User: The target is a phage protein from Bartonella.

Target sequence: MNTLFKLLSWLILLSLAGCEGFFAPPPGEVYGWLKPGADFTEVGKALLECGMPTPYDEDSENREVSINAKATIYACMIQAGFRYKDKAVSRVGGPCYTFKEENLPICQPGAVIPQRSVKKRLNSPFCKKSPVQPECKP

Starting nanobody, numbered sequentially along the chain: EVKLVESGGGLVQPGGSLRLSCAASGFTFSIGIMGWYRQTPGKQRDLVADISRRGDTVYGDSVKGRFTISRDNTKNTVYLQMNSLKPEDTAVYYCAAALRHRFFFSYWGQGTQVTVSS

Predicted starting complex, target first:
């Protein structure tokens, strides 16, 4: 009985591993961040409030964000209590570590990290295009 | 282990052309946007061009009409054709890749020098 149950459990795990799309998170950066008690809507609000133009995939506005602005968004999210899941980025402090030799303004000692701004979220390109979305509610 | 390997840099006269290549290997997940950034000493890296998996491109203003980015998804390779080169294009050119659906580039090449001078 225990052997059959263990084998069935192992087969279920193998099936789940083969169904990557079933376990894939929603597209976009909302998957990349964690904070206890925060769902994807709260992550999306935080990203927009930290200056990300849209919290989802491959929009042209996101692709035109400078390296320093990306580092600024990252620092703002960390300051707000979120943690980044991708260890290739987060292992040693994110973009400021990756670009330490580039002297990004936001990475300098004494740089002021912006706080989250509801006004920035509500005026984001995402919320201007899609004001009815949950991330765009006051 | 993920690797980005750049090639094709060098010295060229003004008005000349170069073609950069960047091959990505070691990925276990789909690569999303690939692109090229460039850096001069004392400045941050600036976007030169990027390209999505579907072929949608974005170019920096200073290179529009002169540079063309393309990619071969079967080889995970991105190319930058640089025409009508100017001394202002002199920089270290870096290849970058993000995992699918990601905003932050997780992977960068070592850089290749492009020098445009008489």
């Amino acid at each position: 009985m225990n052997t059959l149950f263990k084998l069935l459990s192992w087969l279920i795990l193998l099936s789940l591993a083969g169904c990557e799309g079933f376990f894939a998170p929603p597209p976009g950066e909302v998957y990349g961040w964690l904070k206890p008690g925060a769902d994807f809507t709260e992550v999306g609000k935080a990203l927009l409030e930290c200056g990300m133009p849209t919290p989802y995939d491959e929009d042209s506005e996101n692709r035109e964000v400078s390296i320093n602005a990306k580092a600024t968004i990252y620092a703002c999210m960390i300051q707000a209590g979120f943690r980044y899941k991708d260890k290739a980025v987060s292992r040693v402090g994110g973009p400021c570590y990756t670009f330490k030799e580039e002297n990004l303004p936001i990475c300098q000692p004494g740089a002021v990290i912006p706080q989250r701004s509801v006004k920035k979220r509500l005026n984001s390109p995402f919320c201007k295009k899609s004001p009815v979305q949950p991330e765009c509610k006051p | 282990e993920v690797k980005l390997v750049e090639s094709g840099g060098g010295l060229v006269q003004p008005g000349g052309s170069l073609r950069l290549s960047c091959a990505a290997s070691g990925f276990t997940f789909s690569i999303g946007i690939m692109g090229w950034y460039r850096q001069t000493p004392g400045k941050q890296r600036d976007l030169v061009a990027d390209i999505s998996r579907r072929g949608d491109t974005v170019y920096g203003d200073s290179v529009k009409g002169r540079f063309t980015i393309s990619r071969d998804n079967t080889k995970n390779t991105v190319y930058l054709q640089m025409n009508s080169l100017k001394p202002e294009d002199t920089a270290v050119y870096y290849c970058a890749a993000a995992l699918r659906h990601r905003f932050f580039f997780s992977y960068w090449g070592q850089g290749t020098q492009v020098t445009v001078s008489s």

All structures and binding outcomes here are computed rather than measured.

Is the nanobody's Ser106 to Thr mutant going to bind the target worse?

Model: Yes, it is predicted to bind worse. Ser106, in CDR3, hydrogen-bonds to target Asp86. The mutant cannot be placed reliably, so the effect of its extra methyl group is unclear. The starting nanobody remains the template.

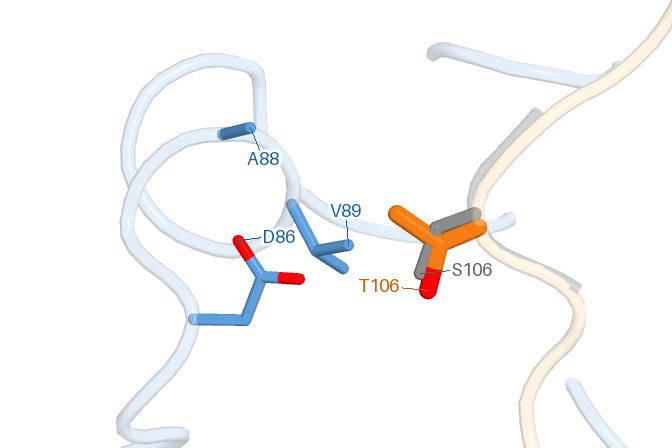
Ser106 to Thr, with the old side chain gray, the new one orange, and target Asp86, Ala88 and Val89 blue. Here and below, any dashes link polar atoms that lie close in one sampled model; the text counts only contacts that most of the models share.

User: Suppose someone mutates Phe104 to Asn. Would that be an upgrade for binding?

Model: No, a large predicted downgrade. This CDR3 ring nestles among target Glu29, Trp33, Lys70, Tyr74, Tyr84 and Pro95. Small, polar asparagine probably cannot fill that aromatic pocket, though the mutant yields no dependable structure.

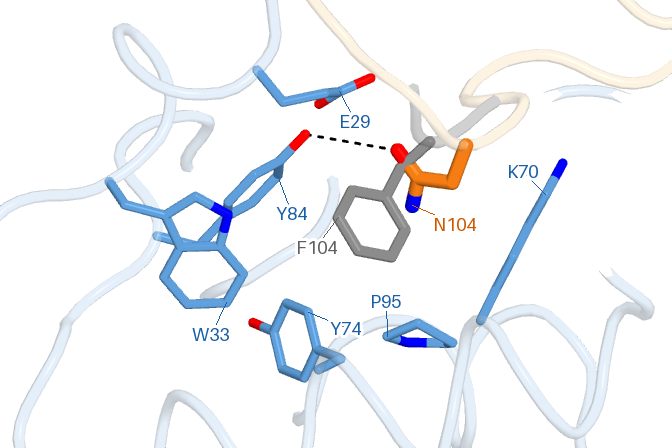
Phe104 to Asn, with target Trp33, Tyr74 and Tyr84.

User: Characterise the binding outcome of Ile51 to Glu with Asp56 to Ser.

Model: Improved predicted binding, making this CDR2 mutant the template. Ser56 keeps the backbone hydrogen bond to target Arg63 and adds one through its side chain. Position 51 only grazes Arg63 before and after, while binder Tyr107 loses contact with target Ala88. The new bond may explain the gain, but neither mutation is tested alone.

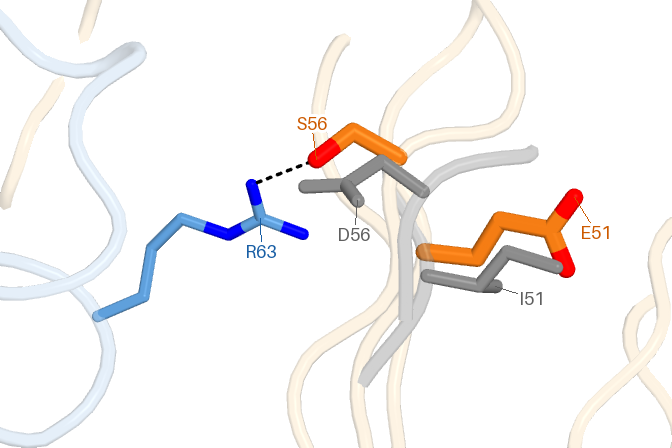
Ile51 to Glu and Asp56 to Ser, with target Arg63.

User: In the model, does Ile33 to Trp tighten or loosen the complex?

Model: It greatly loosens the modelled complex. Ile33, in CDR1, rests against target Arg63, whereas tryptophan finds no lasting contact. The nanobody shifts, and its framework loses contacts with target Asn68, Glu102 and Leu104, suggesting the ring is too bulky.

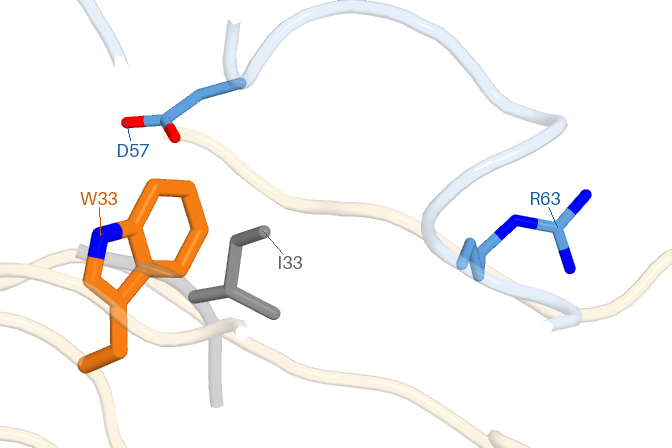
Ile33 to Trp, with target Asp57 and Arg63.

User: Is a mutant combining His101 to Tyr and Phe103 to Asn going to bind worse?

Model: Yes, worse in the prediction. In CDR3, His101 touches target Pro27 and forms a backbone hydrogen bond with Asp57. Binder Phe103 lies against target Glu29, Met52, Asn62, Val65, Lys70 and Ile73. Both replacements merely skim the surface. Losing the Phe103 ring is a plausible cause, but the two effects cannot be separated.

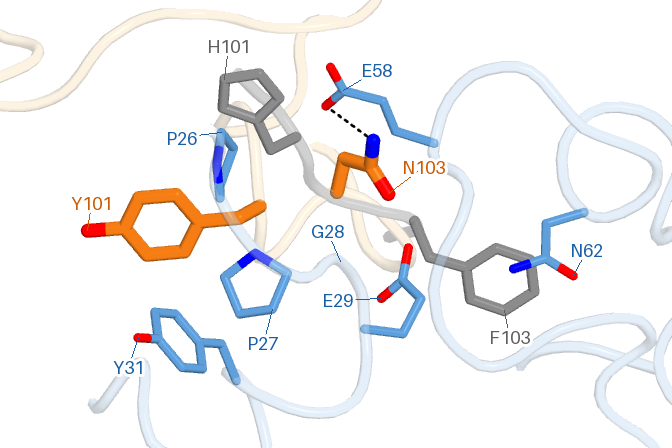
His101 to Tyr and Phe103 to Asn, with target Pro27, Glu29 and Asn62.

User: Would Phe103 to Leu alone be an upgrade?

Model: No, a predicted downgrade. Leucine still reaches target Met52 and Asn62 and keeps the backbone hydrogen bond to Glu29, but loses Val65, Lys70 and Ile73. Hydrophobicity alone seems insufficient without the ring's reach.

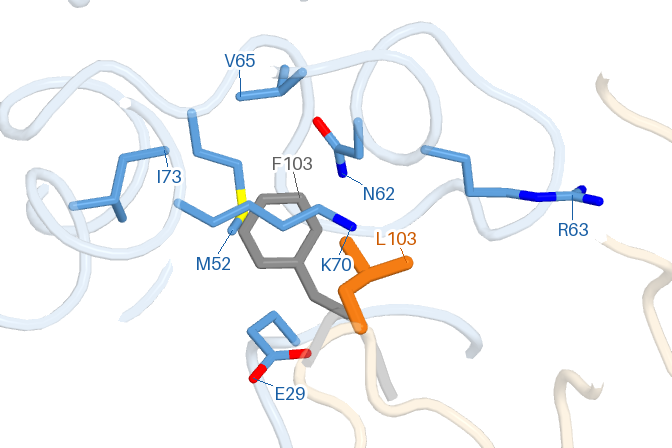
Phe103 to Leu, with target Met52, Asn62, Val65 and Ile73.

User: Characterise the outcome of Phe104 to Trp with Phe105 to Tyr.

Model: Impaired binding, as modelled. Trp104 stays in the aromatic pocket, trading target Lys70 for Ile73. Its CDR3 neighbour Phe105 only brushes target Lys70, and tyrosine there holds no contact. These modest changes do not clearly explain the loss or single out either mutation.

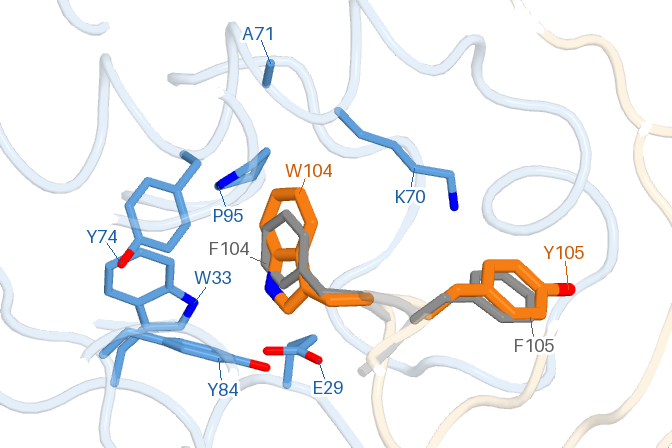
Phe104 to Trp and Phe105 to Tyr, with target Trp33, Lys70 and Tyr74.

User: Does His101 to Gly tighten or loosen the complex?

Model: It tightens the modelled complex and joins the template. Histidine's contacts with target Pro27 and Asp57 give way to a backbone-to-backbone hydrogen bond with target Glu29. Lacking a side chain, glycine may let the loop settle closer.

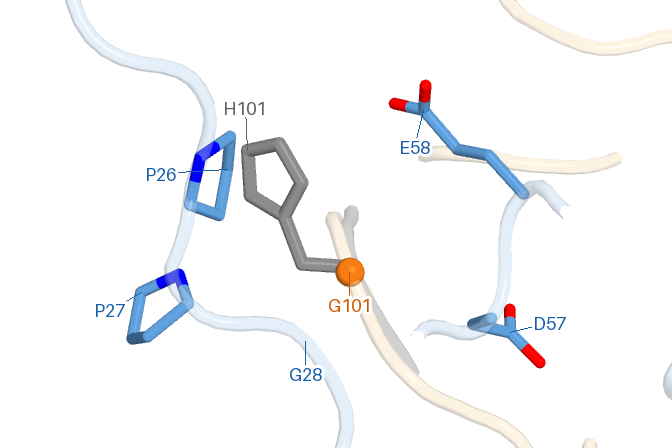
His101 to Gly, with target Pro27, Gly28 and Asp57.

User: Is the Ile33 to Leu mutant going to bind worse?

Model: No, about equally by prediction, so the template keeps isoleucine. Leucine preserves the contact with target Arg63 and adds Glu58 without evident benefit. Unlike tryptophan, it is about the same size as isoleucine, which probably explains the tolerance.

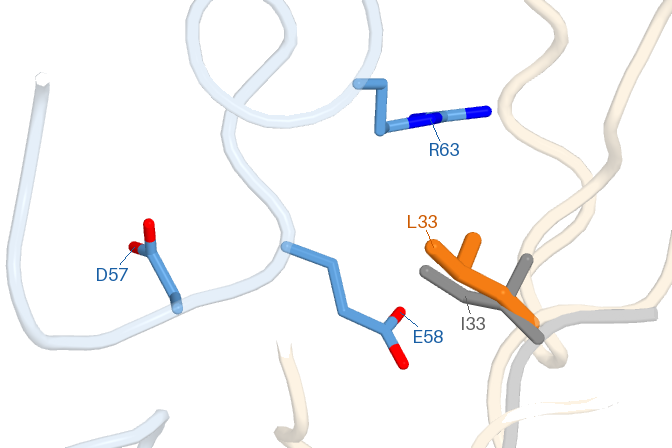
Ile33 to Leu, with target Glu58 and Arg63.

User: Suppose someone pairs Phe104 to Asn with Tyr107 to Thr. Is that an upgrade?

Model: No, a steep computed downgrade, with no trustworthy placement of the mutant. In this template, Phe104 fills the aromatic pocket and Tyr107, also in CDR3, touches target Ala88. Asn104 alone is very damaging in the starting nanobody, so it could account for this result. The threonine's share is unknown.

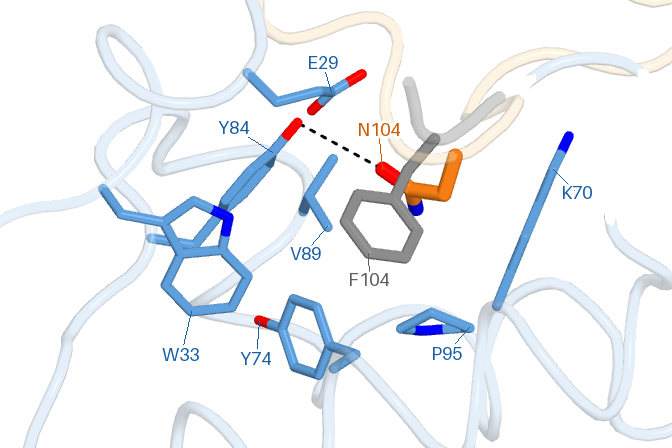
Phe104 to Asn, with target Trp33, Tyr74, Tyr84 and Val89.

User: Characterise the binding outcome of Ser106 to Ile.

Model: Severely impaired predicted binding. Isoleucine loses the hydrogen bond to target Asp86 and scarcely reaches Lys70 and Thr98, while the nanobody's framework contacts rearrange. Since threonine also fares worse despite its hydroxyl, this position may need smallness as well as polarity.

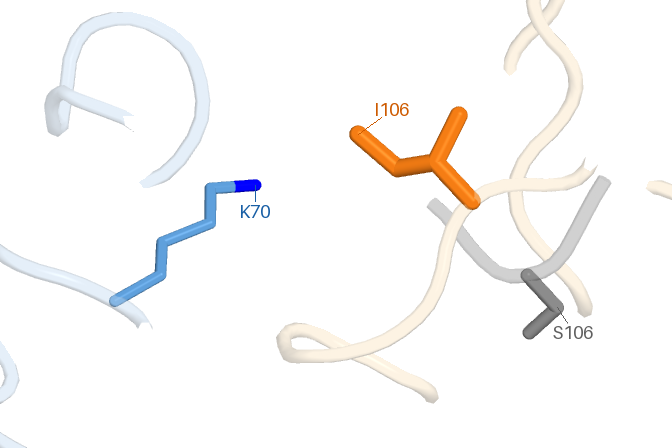
Ser106 to Ile near target Lys70, with the old binder laid onto the new pose.

User: In the model, does Ala98 to Arg tighten or loosen the complex?

Model: It tightens the modelled complex, and the template takes on Arg98. Alanine at this CDR3 position has no persistent target contact. Arginine lies near target Lys70, where like charges should repel, so its own contact does not explain the gain.

The benefit may be indirect. Binder Gln44 gains a hydrogen bond to the backbone of target Ile67, and binder Phe104 gains a backbone bond to target Glu29 and contact with target Leu47. Against that, packing with target Tyr31, Ile67 and Pro95 is reduced.

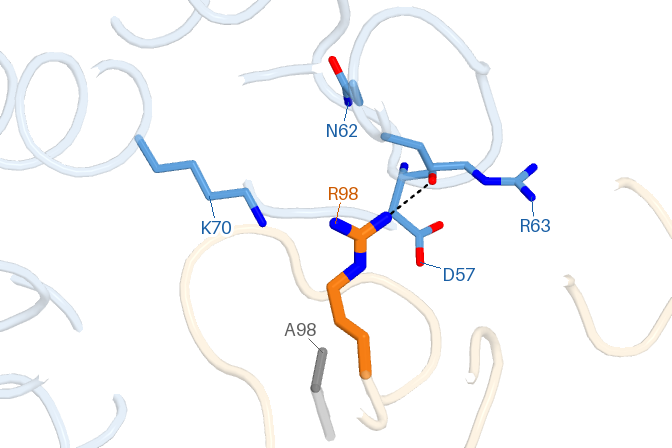
Ala98 to Arg, with target Asp57, Asn62, Arg63 and Lys70.

User: Is the Phe105 to His mutant going to bind worse?

Model: Yes, it is expected to bind far worse. In the current template Phe105 leans on target Val89, whereas histidine only grazes Val89 and Asp86. The nanobody shifts, and its Gln44 loses hydrogen bonds to target Ile67 and Asn68. A smaller, more polar ring seems poorly suited to this hydrophobic spot.

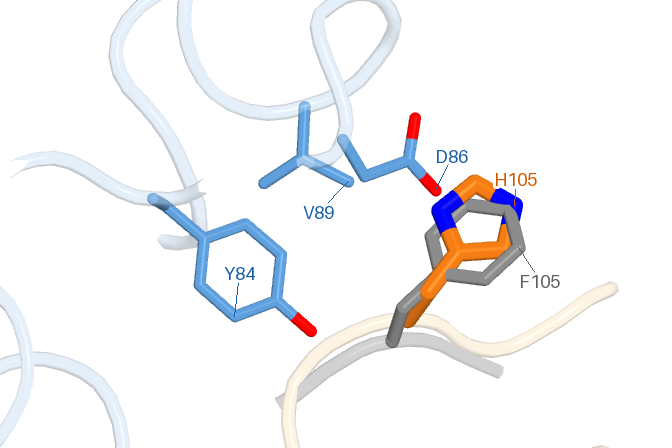
Phe105 to His, with target Tyr84, Asp86 and Val89.

User: Would Leu99 to Phe together with Gly101 to Ala be an upgrade?

Model: No, a predicted downgrade. In CDR3, Leu99 has only a glancing contact with target Asp57, and phenylalanine makes no stable one. Ala101 touches Asp57 but lacks the backbone hydrogen bonds that glycine makes to target Glu29 and Asp57 in this template. That loss may matter, though either mutation could be responsible.

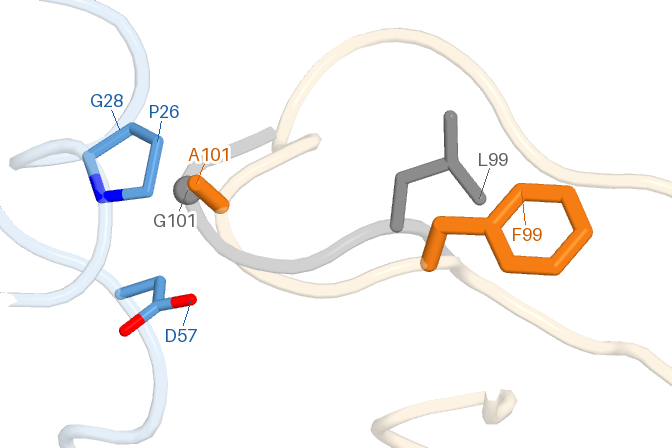
Leu99 to Phe and Gly101 to Ala, with target Pro26, Gly28 and Asp57.

User: Characterise the binding outcome of Phe105 to Met.

Model: Sharply impaired binding in the model. Methionine still meets target Val89, and binder Gln44 loses its hydrogen bond to target Ile67, which hardly explains so large a drop. Taken with histidine, it suggests a preference for a flat, nonpolar ring.

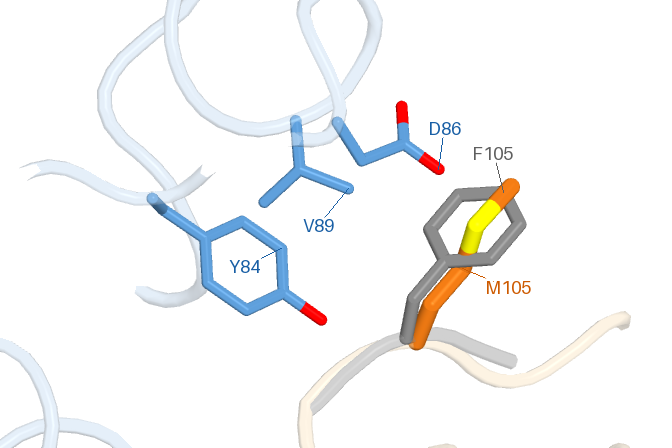
Phe105 to Met, with target Tyr84, Asp86 and Val89.

User: Does Thr57 to Trp tighten or loosen the complex?

Model: It greatly loosens the predicted complex. Thr57, in CDR2, just brushes target Arg63, and tryptophan finds no steady partner. The nanobody moves, separating its Ile33 and Ser56 from Arg63. A new salt bridge between binder Arg53 and target Asp59 does not compensate. The added bulk probably disturbs how the loop sits.

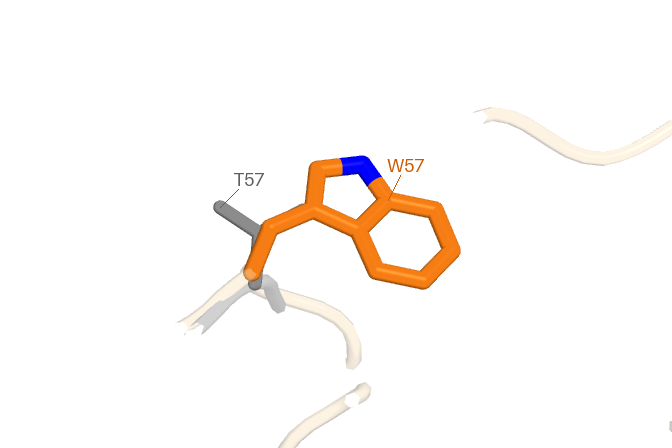
Thr57 to Trp, with the old binder laid onto the new pose and no target residue near enough to draw.

User: Which design ranks best overall?

Model: The template carrying Ile51 to Glu, Asp56 to Ser, Ala98 to Arg and His101 to Gly. Its predicted binding is far better than the start's, and its interface is modelled with confidence.

Final sequence: EVKLVESGGGLVQPGGSLRLSCAASGFTFSIGIMGWYRQTPGKQRDLVADESRRGSTVYGDSVKGRFTISRDNTKNTVYLQMNSLKPEDTAVYYCAARLRGRFFFSYWGQGTQVTVSS

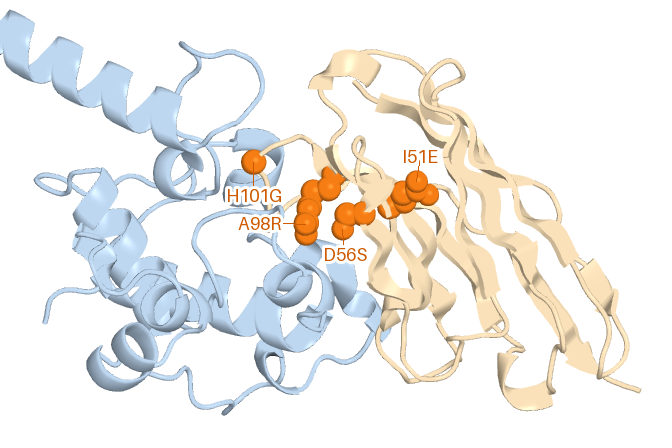
The final complex, with the target pale blue, the nanobody pale orange and the mutated side chains as orange spheres.

User: What does this target want from a binder?

Model: The predictions favor three phenylalanines in CDR3: Phe103 against target Met52, Val65 and Ile73, Phe104 among target Trp33, Tyr74 and Tyr84, and Phe105 on target Val89. Around them, they prefer glycine at 101 for backbone hydrogen bonding, a small serine at 106 and, for less clear reasons, arginine at 98.

Target Arg63 is a second anchor, met by a medium aliphatic residue at binder position 33, a salt bridge from Asp50 and hydrogen bonds from Ser56. The framework contributes too, with Gln44 bonding to the target backbone and Arg45 pairing with target Glu102, although no mutant tests those two positions.

The predictions disfavor smaller or more polar replacements for the three rings, branched side chains at binder position 106, and tryptophan's bulk at 33 or 57.